Nanobody variants against the acyl carrier protein of Pseudomonas

Target, acyl carrier protein (possibly one domain of it): MDRFAIEKKVIRYVCELAGVEQIAKTDELFSSGRLTSLKALSLIQWMESTFSIAVEGRDISPDNLRSVEAVSRFIELKTSR
Starting nanobody, with both chains numbered sequentially from the first residue shown: QVQLQESGGGLVQAGGSLRLSCAASAANVRFVLVGWYRQAPGKERAAAAAALGDDSTSAADSVKGRFTISRDNAKNTVYLQMNSLKPEDTAVYYCAAIISRPGSGLYWGQGTQVTVSS

The two are predicted to dock like this:
Amino acid sequence: MDRFAIEKKVIRYVCELAGVEQIAKTDELFSSGRLTSLKALSLIQWMESTFSIAVEGRDISPDNLRSVEAVSRFIELKTSR
Amino acid sequence: QVQLQESGGGLVQAGGSLRLSCAASAANVRFVLVGWYRQAPGKERAAAAAALGDDSTSAADSVKGRFTISRDNAKNTVYLQMNSLKPEDTAVYYCAAIISRPGSGLYWGQGTQVTVSS
Repeated sequence: MDRFAIEKKVIRYVCELAGVEQIAKTDELFSSGRLTSLKALSLIQWMESTFSIAVEGRDISPDNLRSVEAVSRFIELKTSR
Repeated sequence: QVQLQESGGGLVQAGGSLRLSCAASAANVRFVLVGWYRQAPGKERAAAAAALGDDSTSAADSVKGRFTISRDNAKNTVYLQMNSLKPEDTAVYYCAAIISRPGSGLYWGQGTQVTVSS
């Protein structure tokens, strides 16, 4: 699955989680308060089921989760293995 | 191999309290993300409360202010304190977690029944 297809899916799901109609790829998800720890759990569960990847403890970091762009890059990296 | 095991469920009167435990089967486990889900009869499993890292916690609106997550890292255990229980809180409660071990992903417990009588 290419990067743009991943980003489209991530934007759709993150918008549902945050209760917003649109979100920029670089918008902060957690430091802005758009997503809570409850929604982080939902996001990670959705990532694992949707893309058939495992999200490990070391993967849980701002570099991987701070934005749609970061999440999408992380998913792309995990699925290309 | 790590397993999560819930305990502390049971029958309680409305207005009462229970504390659920979720213990990891291995030593030296750090909980990176932990969540409590519940599934009421005839309903889909839904997230009730979660904690990310050491100090970021949140709960679903239906249990906000009544349910609190805490942890005892020395015992590799996470707790769900449930206060002011209502009949609608009746469900099987599941612990889910991402832990510090590599290659793990989300682990799930087997569930513990909580029944709140009116």

Every structure and every binding effect described here comes from computation; none has been measured in a laboratory.

The first variant carries Gly103His, in CDR3 of the nanobody. In the parent, here the starting nanobody, Gly103 has no side chain, and its backbone hydrogen-bonds to the target's Glu56, in a loop. The variant is a poorer predicted binder, so the parent stays. The model does not place His103 reliably, so its contacts are unknown. A likely reason is size: imidazole needs room where glycine needs none.

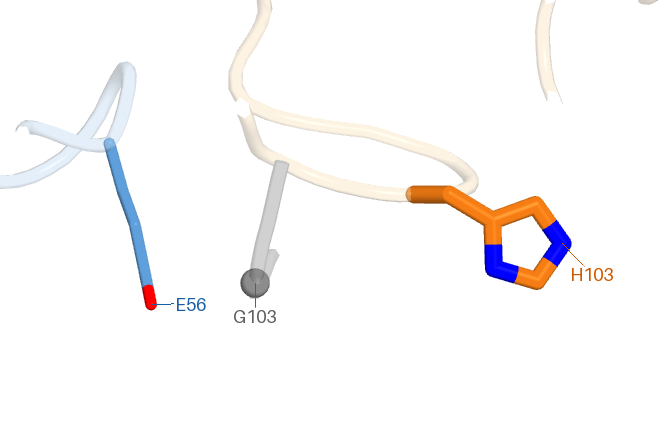
Close-up of Gly103His, laid onto the parent's pose, with the old side chain in gray, the new one in orange and the target's Glu56 in blue. The close-ups each come from a single predicted structure, whose polar contacts are dashed; the text follows the consensus of the predictions, so the two can differ.

Next comes Val32Asn, in CDR1. Val32 of the parent rests against Gly57 and Ile60 of the target, a small, greasy contact. Predicted binding is weaker with asparagine, and the parent is kept. No trustworthy position emerges for Asn32. The loss would fit the cost of putting a polar amide beside the nonpolar Ile60.

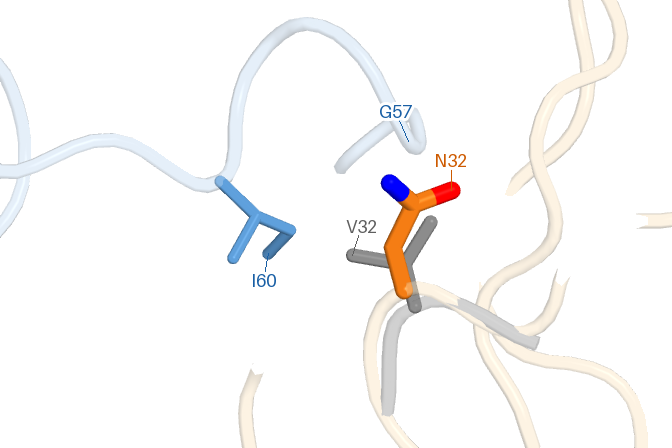
Close-up of Val32Asn with the target's Gly57 and Ile60.

Another variant combines two mutations, Leu52Phe in CDR2 and Pro102Val in CDR3. In the parent both residues sit at the edge of the contact: Leu52 comes lightly against the target's Ser37 and Ile60, and Pro102 against its Glu56 and Arg58. The pair is less likely to bind, by the model, and is not carried forward. Neither new side chain is placed with confidence. The larger phenylalanine may crowd its surroundings, but the two mutations were made together and their effects cannot be separated.

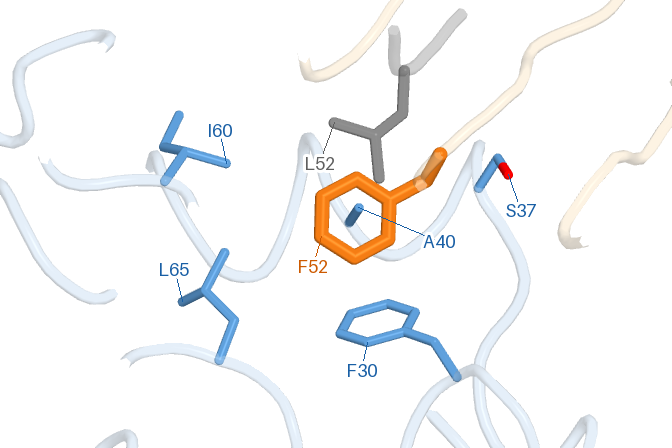
Close-up of Leu52Phe with the target's Phe30, Ser37, Ala40, Ile60 and Leu65.

Leu33Asp changes the middle of CDR1. The parent's Leu33 lies against Leu41, on a helix of the target, one nonpolar side chain on another. This mutation is predicted to diminish binding greatly, and the parent remains as it was. The model offers no dependable view of Asp33. Aspartate is charged and prefers water, so burying it against leucine is probably costly.

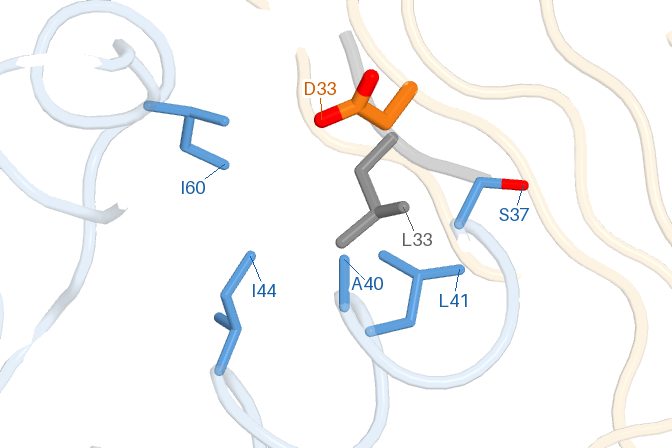
Close-up of Leu33Asp with the target's Ser37, Ala40, Leu41, Ile44 and Ile60.

In CDR2, the variant Ser58Arg replaces a small residue with a long, positively charged one. Ser58 is busy in the parent: its backbone hydrogen-bonds to the target's Ser37, while its side chain hydrogen-bonds to Ser37 itself and to the backbone of Ser37 and Leu38. Arginine is expected to reduce affinity by a wide margin, and serine is retained. Where Arg58 goes is unclear from the model. Its bulk probably does not fit where the short hydroxyl side chain did.

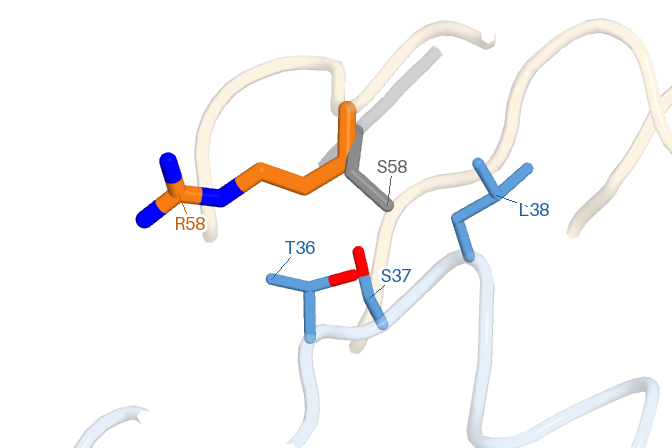
Close-up of Ser58Arg with the target's Thr36, Ser37 and Leu38.

Gly103Asn returns to the CDR3 glycine whose backbone hydrogen-bonds to the target's Glu56. Asparagine is smaller than histidine and uncharged. Even so, predicted binding is far weaker than the parent's, and Gly103 stays. The contacts of Asn103 cannot be read with any confidence. Even a modest side chain seems unwelcome here, although size alone does not explain why asparagine falls further than histidine.

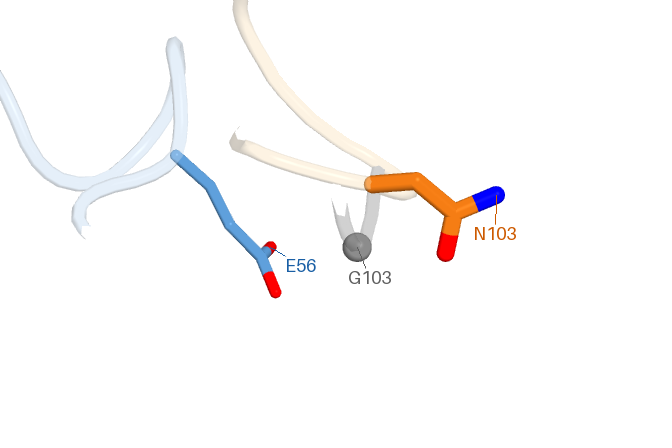
Close-up of Gly103Asn, laid onto the parent's pose, with the target's Glu56.

Two CDR2 mutations come together in the next variant, Ala50Ile and Leu52Ile. The parent's Ala50 hydrogen-bonds through its backbone to the target's Ser37, and its small side chain sits against Leu38 and Leu41; Leu52 only grazes Ser37 and Ile60. The double variant is a much poorer predicted binder and is set aside. Neither isoleucine has a reliable modelled position. Added bulk at position 50 may strain a close contact, though the pair does not show which mutation does the harm.

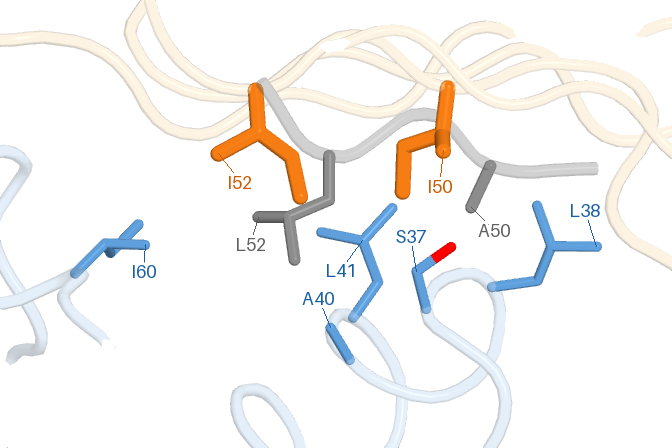
Close-up of Ala50Ile and Leu52Ile with the target's Ser37, Leu38, Ala40, Leu41 and Ile60.

Ala50Leu is then paired with Gly105Glu in CDR3. Ala50 has the contacts just described, and the parent's Gly105 lies at the fringe, near the target's Glu48, Ala54 and Val55. Together these mutations are predicted to diminish binding sharply, so neither is kept. The model leaves both new side chains uncertain. Leucine adds bulk at a tight spot and glutamate brings a negative charge near Glu48, so either could be responsible.

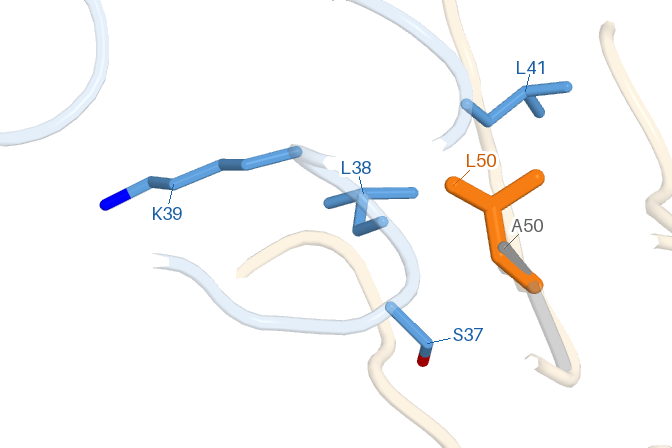
Close-up of Ala50Leu, laid onto the parent's pose, with the target's Ser37, Leu38, Lys39 and Leu41.

The same Ala50Leu appears again, now with Ser104Asp in CDR3. Ser104 of the parent has only a marginal contact with the target's Glu56. By the model, this variant is far less likely to bind, and the parent is unchanged. Neither Leu50 nor Asp104 is positioned dependably. Aspartate near Glu56 would put two negative charges close together, but Ala50Leu is present as well, so the blame cannot be assigned.

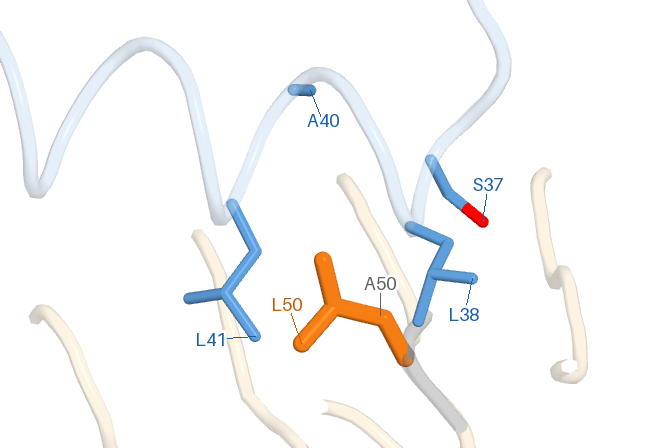
Close-up of Ala50Leu, laid onto the parent's pose, with the target's Ser37, Leu38, Ala40 and Leu41.

A more polar pairing follows in CDR2: Ala50Asn with Leu52Thr. In the parent, Ala50 nestles against the target's Leu38 and Leu41 while its backbone holds Ser37, and Leu52 sits lightly by Ser37 and Ile60. The two mutations are expected to reduce affinity strongly, and both are dropped. Their modelled contacts are too uncertain to interpret. Polar groups beside leucine and isoleucine are a plausible cause, shared between the two in unknown proportion.

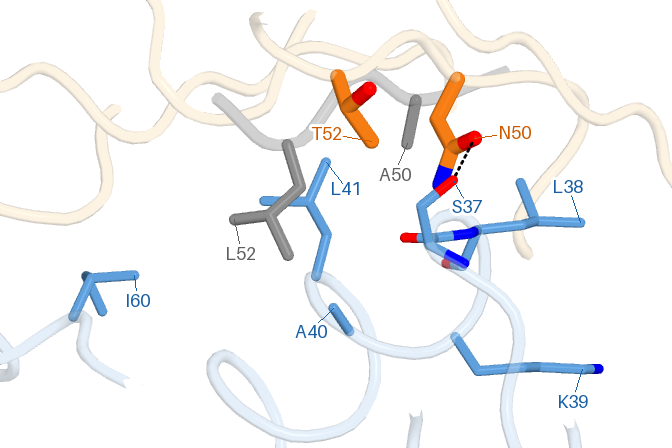
Close-up of Ala50Asn and Leu52Thr with the target's Ser37, Leu38, Lys39, Ala40, Leu41 and Ile60.

Gly103Tyr tests a large aromatic residue at the CDR3 position where the glycine backbone hydrogen-bonds to the target's Glu56. The variant is a far poorer predicted binder than the parent, which keeps its glycine. Tyr103 has no well-supported place in the model. Its size is the simplest explanation, since the ring must find space that glycine leaves unclaimed.

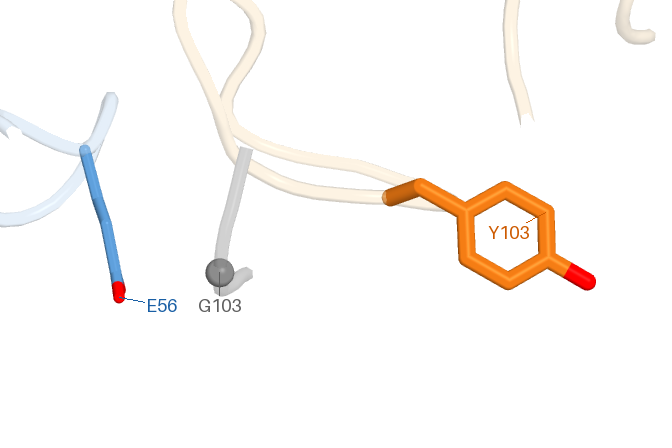
Close-up of Gly103Tyr, laid onto the parent's pose, with the target's Glu56.

With Leu52Pro, position 52 of CDR2 is changed alone. The parent's Leu52 makes slight contact with Ser37 and Ile60 of the target. Predicted binding is weaker with proline, and leucine is kept. The new residue's contacts remain unresolved. Proline is rigid and may disturb the shape of the loop, which also carries Ala50 and Ser58.

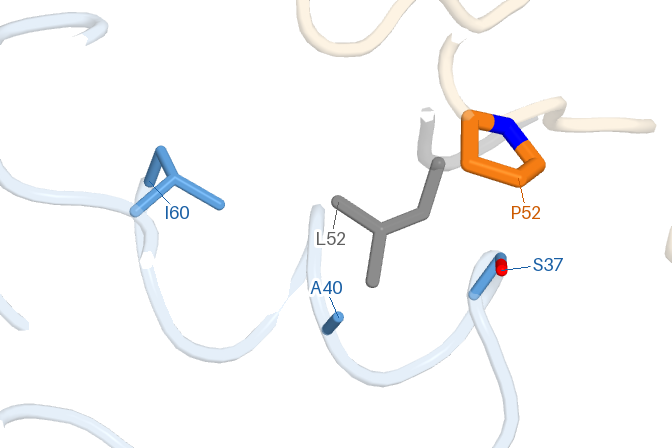
Close-up of Leu52Pro with the target's Ser37, Ala40 and Ile60.

Gly103Phe places an aromatic ring without a hydroxyl at the glycine that meets the target's Glu56 through its backbone. The model expects a large loss of affinity, and the parent stands. Again the new side chain cannot be located with confidence. Phenylalanine is bulky and offers nothing to match the charge of Glu56, so both size and chemistry may count against it.

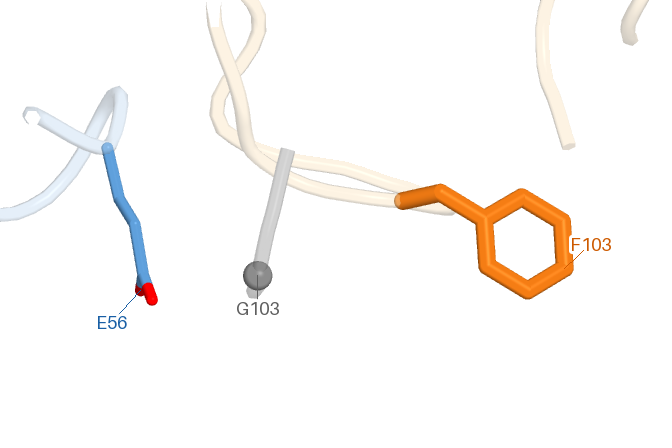
Close-up of Gly103Phe, laid onto the parent's pose, with the target's Glu56.

Ser104Ala removes a hydroxyl from CDR3. In the parent, Ser104 is only marginally in contact with the target's Glu56. The variant is a better predicted binder and becomes the new parent, so Ala104 is carried forward. Ala104 lies loosely near Ala54, Val55 and Glu56. Elsewhere, the binder's Leu106 now also rests against Glu48, while Tyr37 loses its hydrogen bond to Gln45. These small shifts do not clearly explain the gain; losing a polar group that had no strong partner may help.

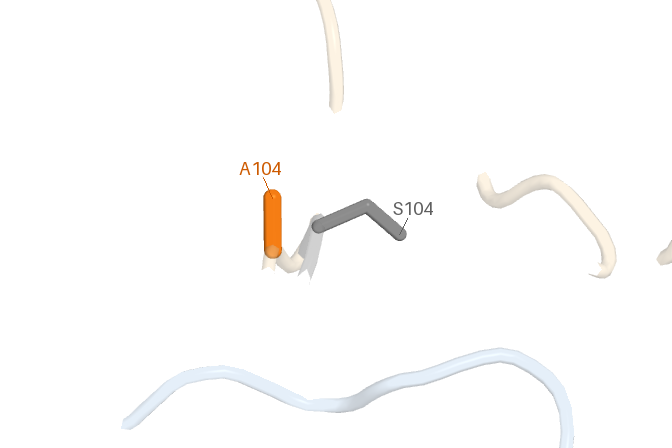
Close-up of Ser104Ala, where no target residue is close enough to be drawn.

Two CDR3 mutations now go onto that parent: Ile98Asn and Leu106Arg. Ile98 rests against the target's Ile44, Val55, Glu56 and Ile60; Leu106 lies against Gln45 and Glu48, and its backbone hydrogen-bonds to Glu48. Together the mutations are predicted to boost binding, and both are kept in the new parent. Asn98 retains only Ile60, and Arg106 just reaches Ile44. Other binder residues gain contacts: Leu33 with Ala40, Ala50 with Ser37, and Leu52 with Phe30. Val32 gives up Gly57, and Ala47 gives up Leu38. The direct contacts thus shrink at both mutated positions. A positive charge in a region with Glu48 and Glu56 may be favorable, but the model shows no contact between Arg106 and either, and the mutations are not separated.

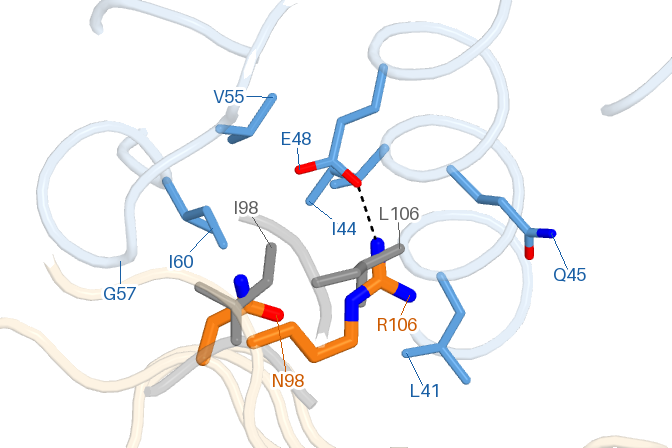
Close-up of Ile98Asn and Leu106Arg with the target's Leu41, Ile44, Gln45, Glu48, Val55, Gly57 and Ile60.

Leu33Phe revisits CDR1 with a larger nonpolar side chain. In the current parent, Leu33 sits among the target's Ala40, Leu41 and Ile60. The variant is much less likely to bind, by the model, and leucine remains. Yet Phe33 keeps all three neighbors and adds Ile44, so the contacts do not account for the result. The bulkier ring may fill the space at a cost that a contact list does not show.

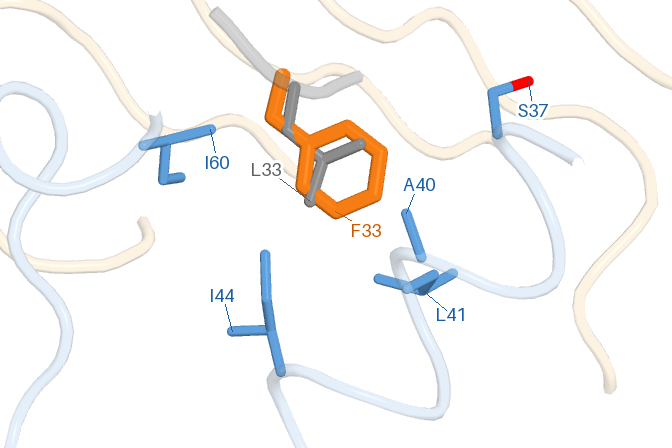
Close-up of Leu33Phe with the target's Ser37, Ala40, Leu41, Ile44 and Ile60.

Val32Ser puts a small polar residue in CDR1. The parent's Val32 now lies against Ile60 alone. Predicted binding is weaker than the parent's, and valine stays. Ser32 still touches Ile60, and its side chain gains a hydrogen bond to the backbone of Gly57; Leu52 also comes to rest against Ala40. The added bond apparently does not repay the loss of nonpolar surface.

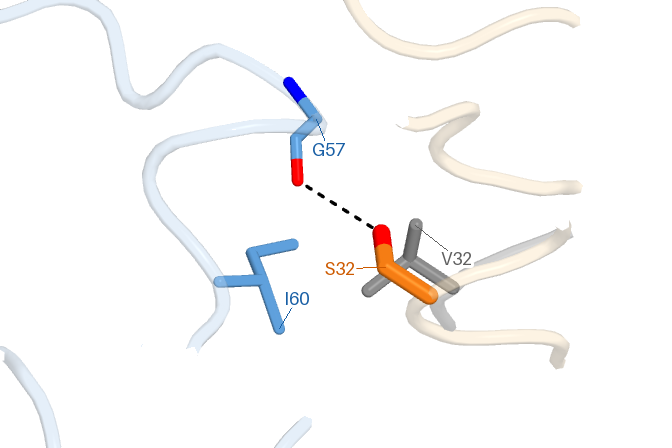
Close-up of Val32Ser with the target's Gly57 and Ile60.

The best design overall is therefore the parent carrying Ser104Ala, Ile98Asn and Leu106Arg. It is a far better predicted binder than the starting nanobody, though the model is only moderately confident in its interface.

Best design: QVQLQESGGGLVQAGGSLRLSCAASAANVRFVLVGWYRQAPGKERAAAAAALGDDSTSAADSVKGRFTISRDNAKNTVYLQMNSLKPEDTAVYYCAANISRPGAGRYWGQGTQVTVSS

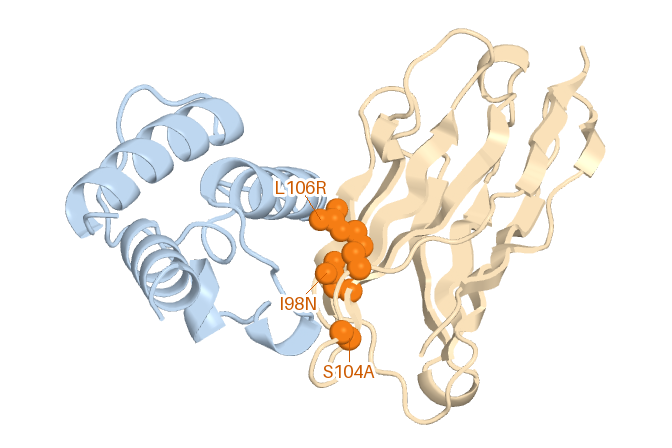
The whole complex, with the target in pale blue, the binder in pale orange and the side chains that differ from the start as orange spheres.

What the predictions favor for this target is a compact nonpolar contact framed by a few hydrogen bonds. In CDR1, Leu33 faces Ala40, Leu41 and Ile60 and should stay a medium-sized nonpolar residue: both a charge and a larger ring are predicted to cost a great deal. Val32, beside Ile60, also does best nonpolar, as asparagine and serine both weaken predicted binding.

In CDR2, Ser58 is worth keeping small and able to hydrogen-bond to Ser37 and Leu38; arginine is the only replacement tried. Ala50, against Leu38 and Leu41, probably needs to stay small, but every change there came with a second mutation. Leu52 is best left alone: proline is unfavorable by itself, while phenylalanine, isoleucine and threonine were tried only in losing pairs.

In CDR3, Gly103 should remain glycine, since all four side chains tried there lower predicted binding. Alanine is favored at 104. Asparagine at 98 with arginine at 106 is favored as a pair, with the share of each unknown. Near Glu48 and Glu56, added negative charge is best avoided, though that caution rests on chemistry and on paired mutations rather than on an isolated test.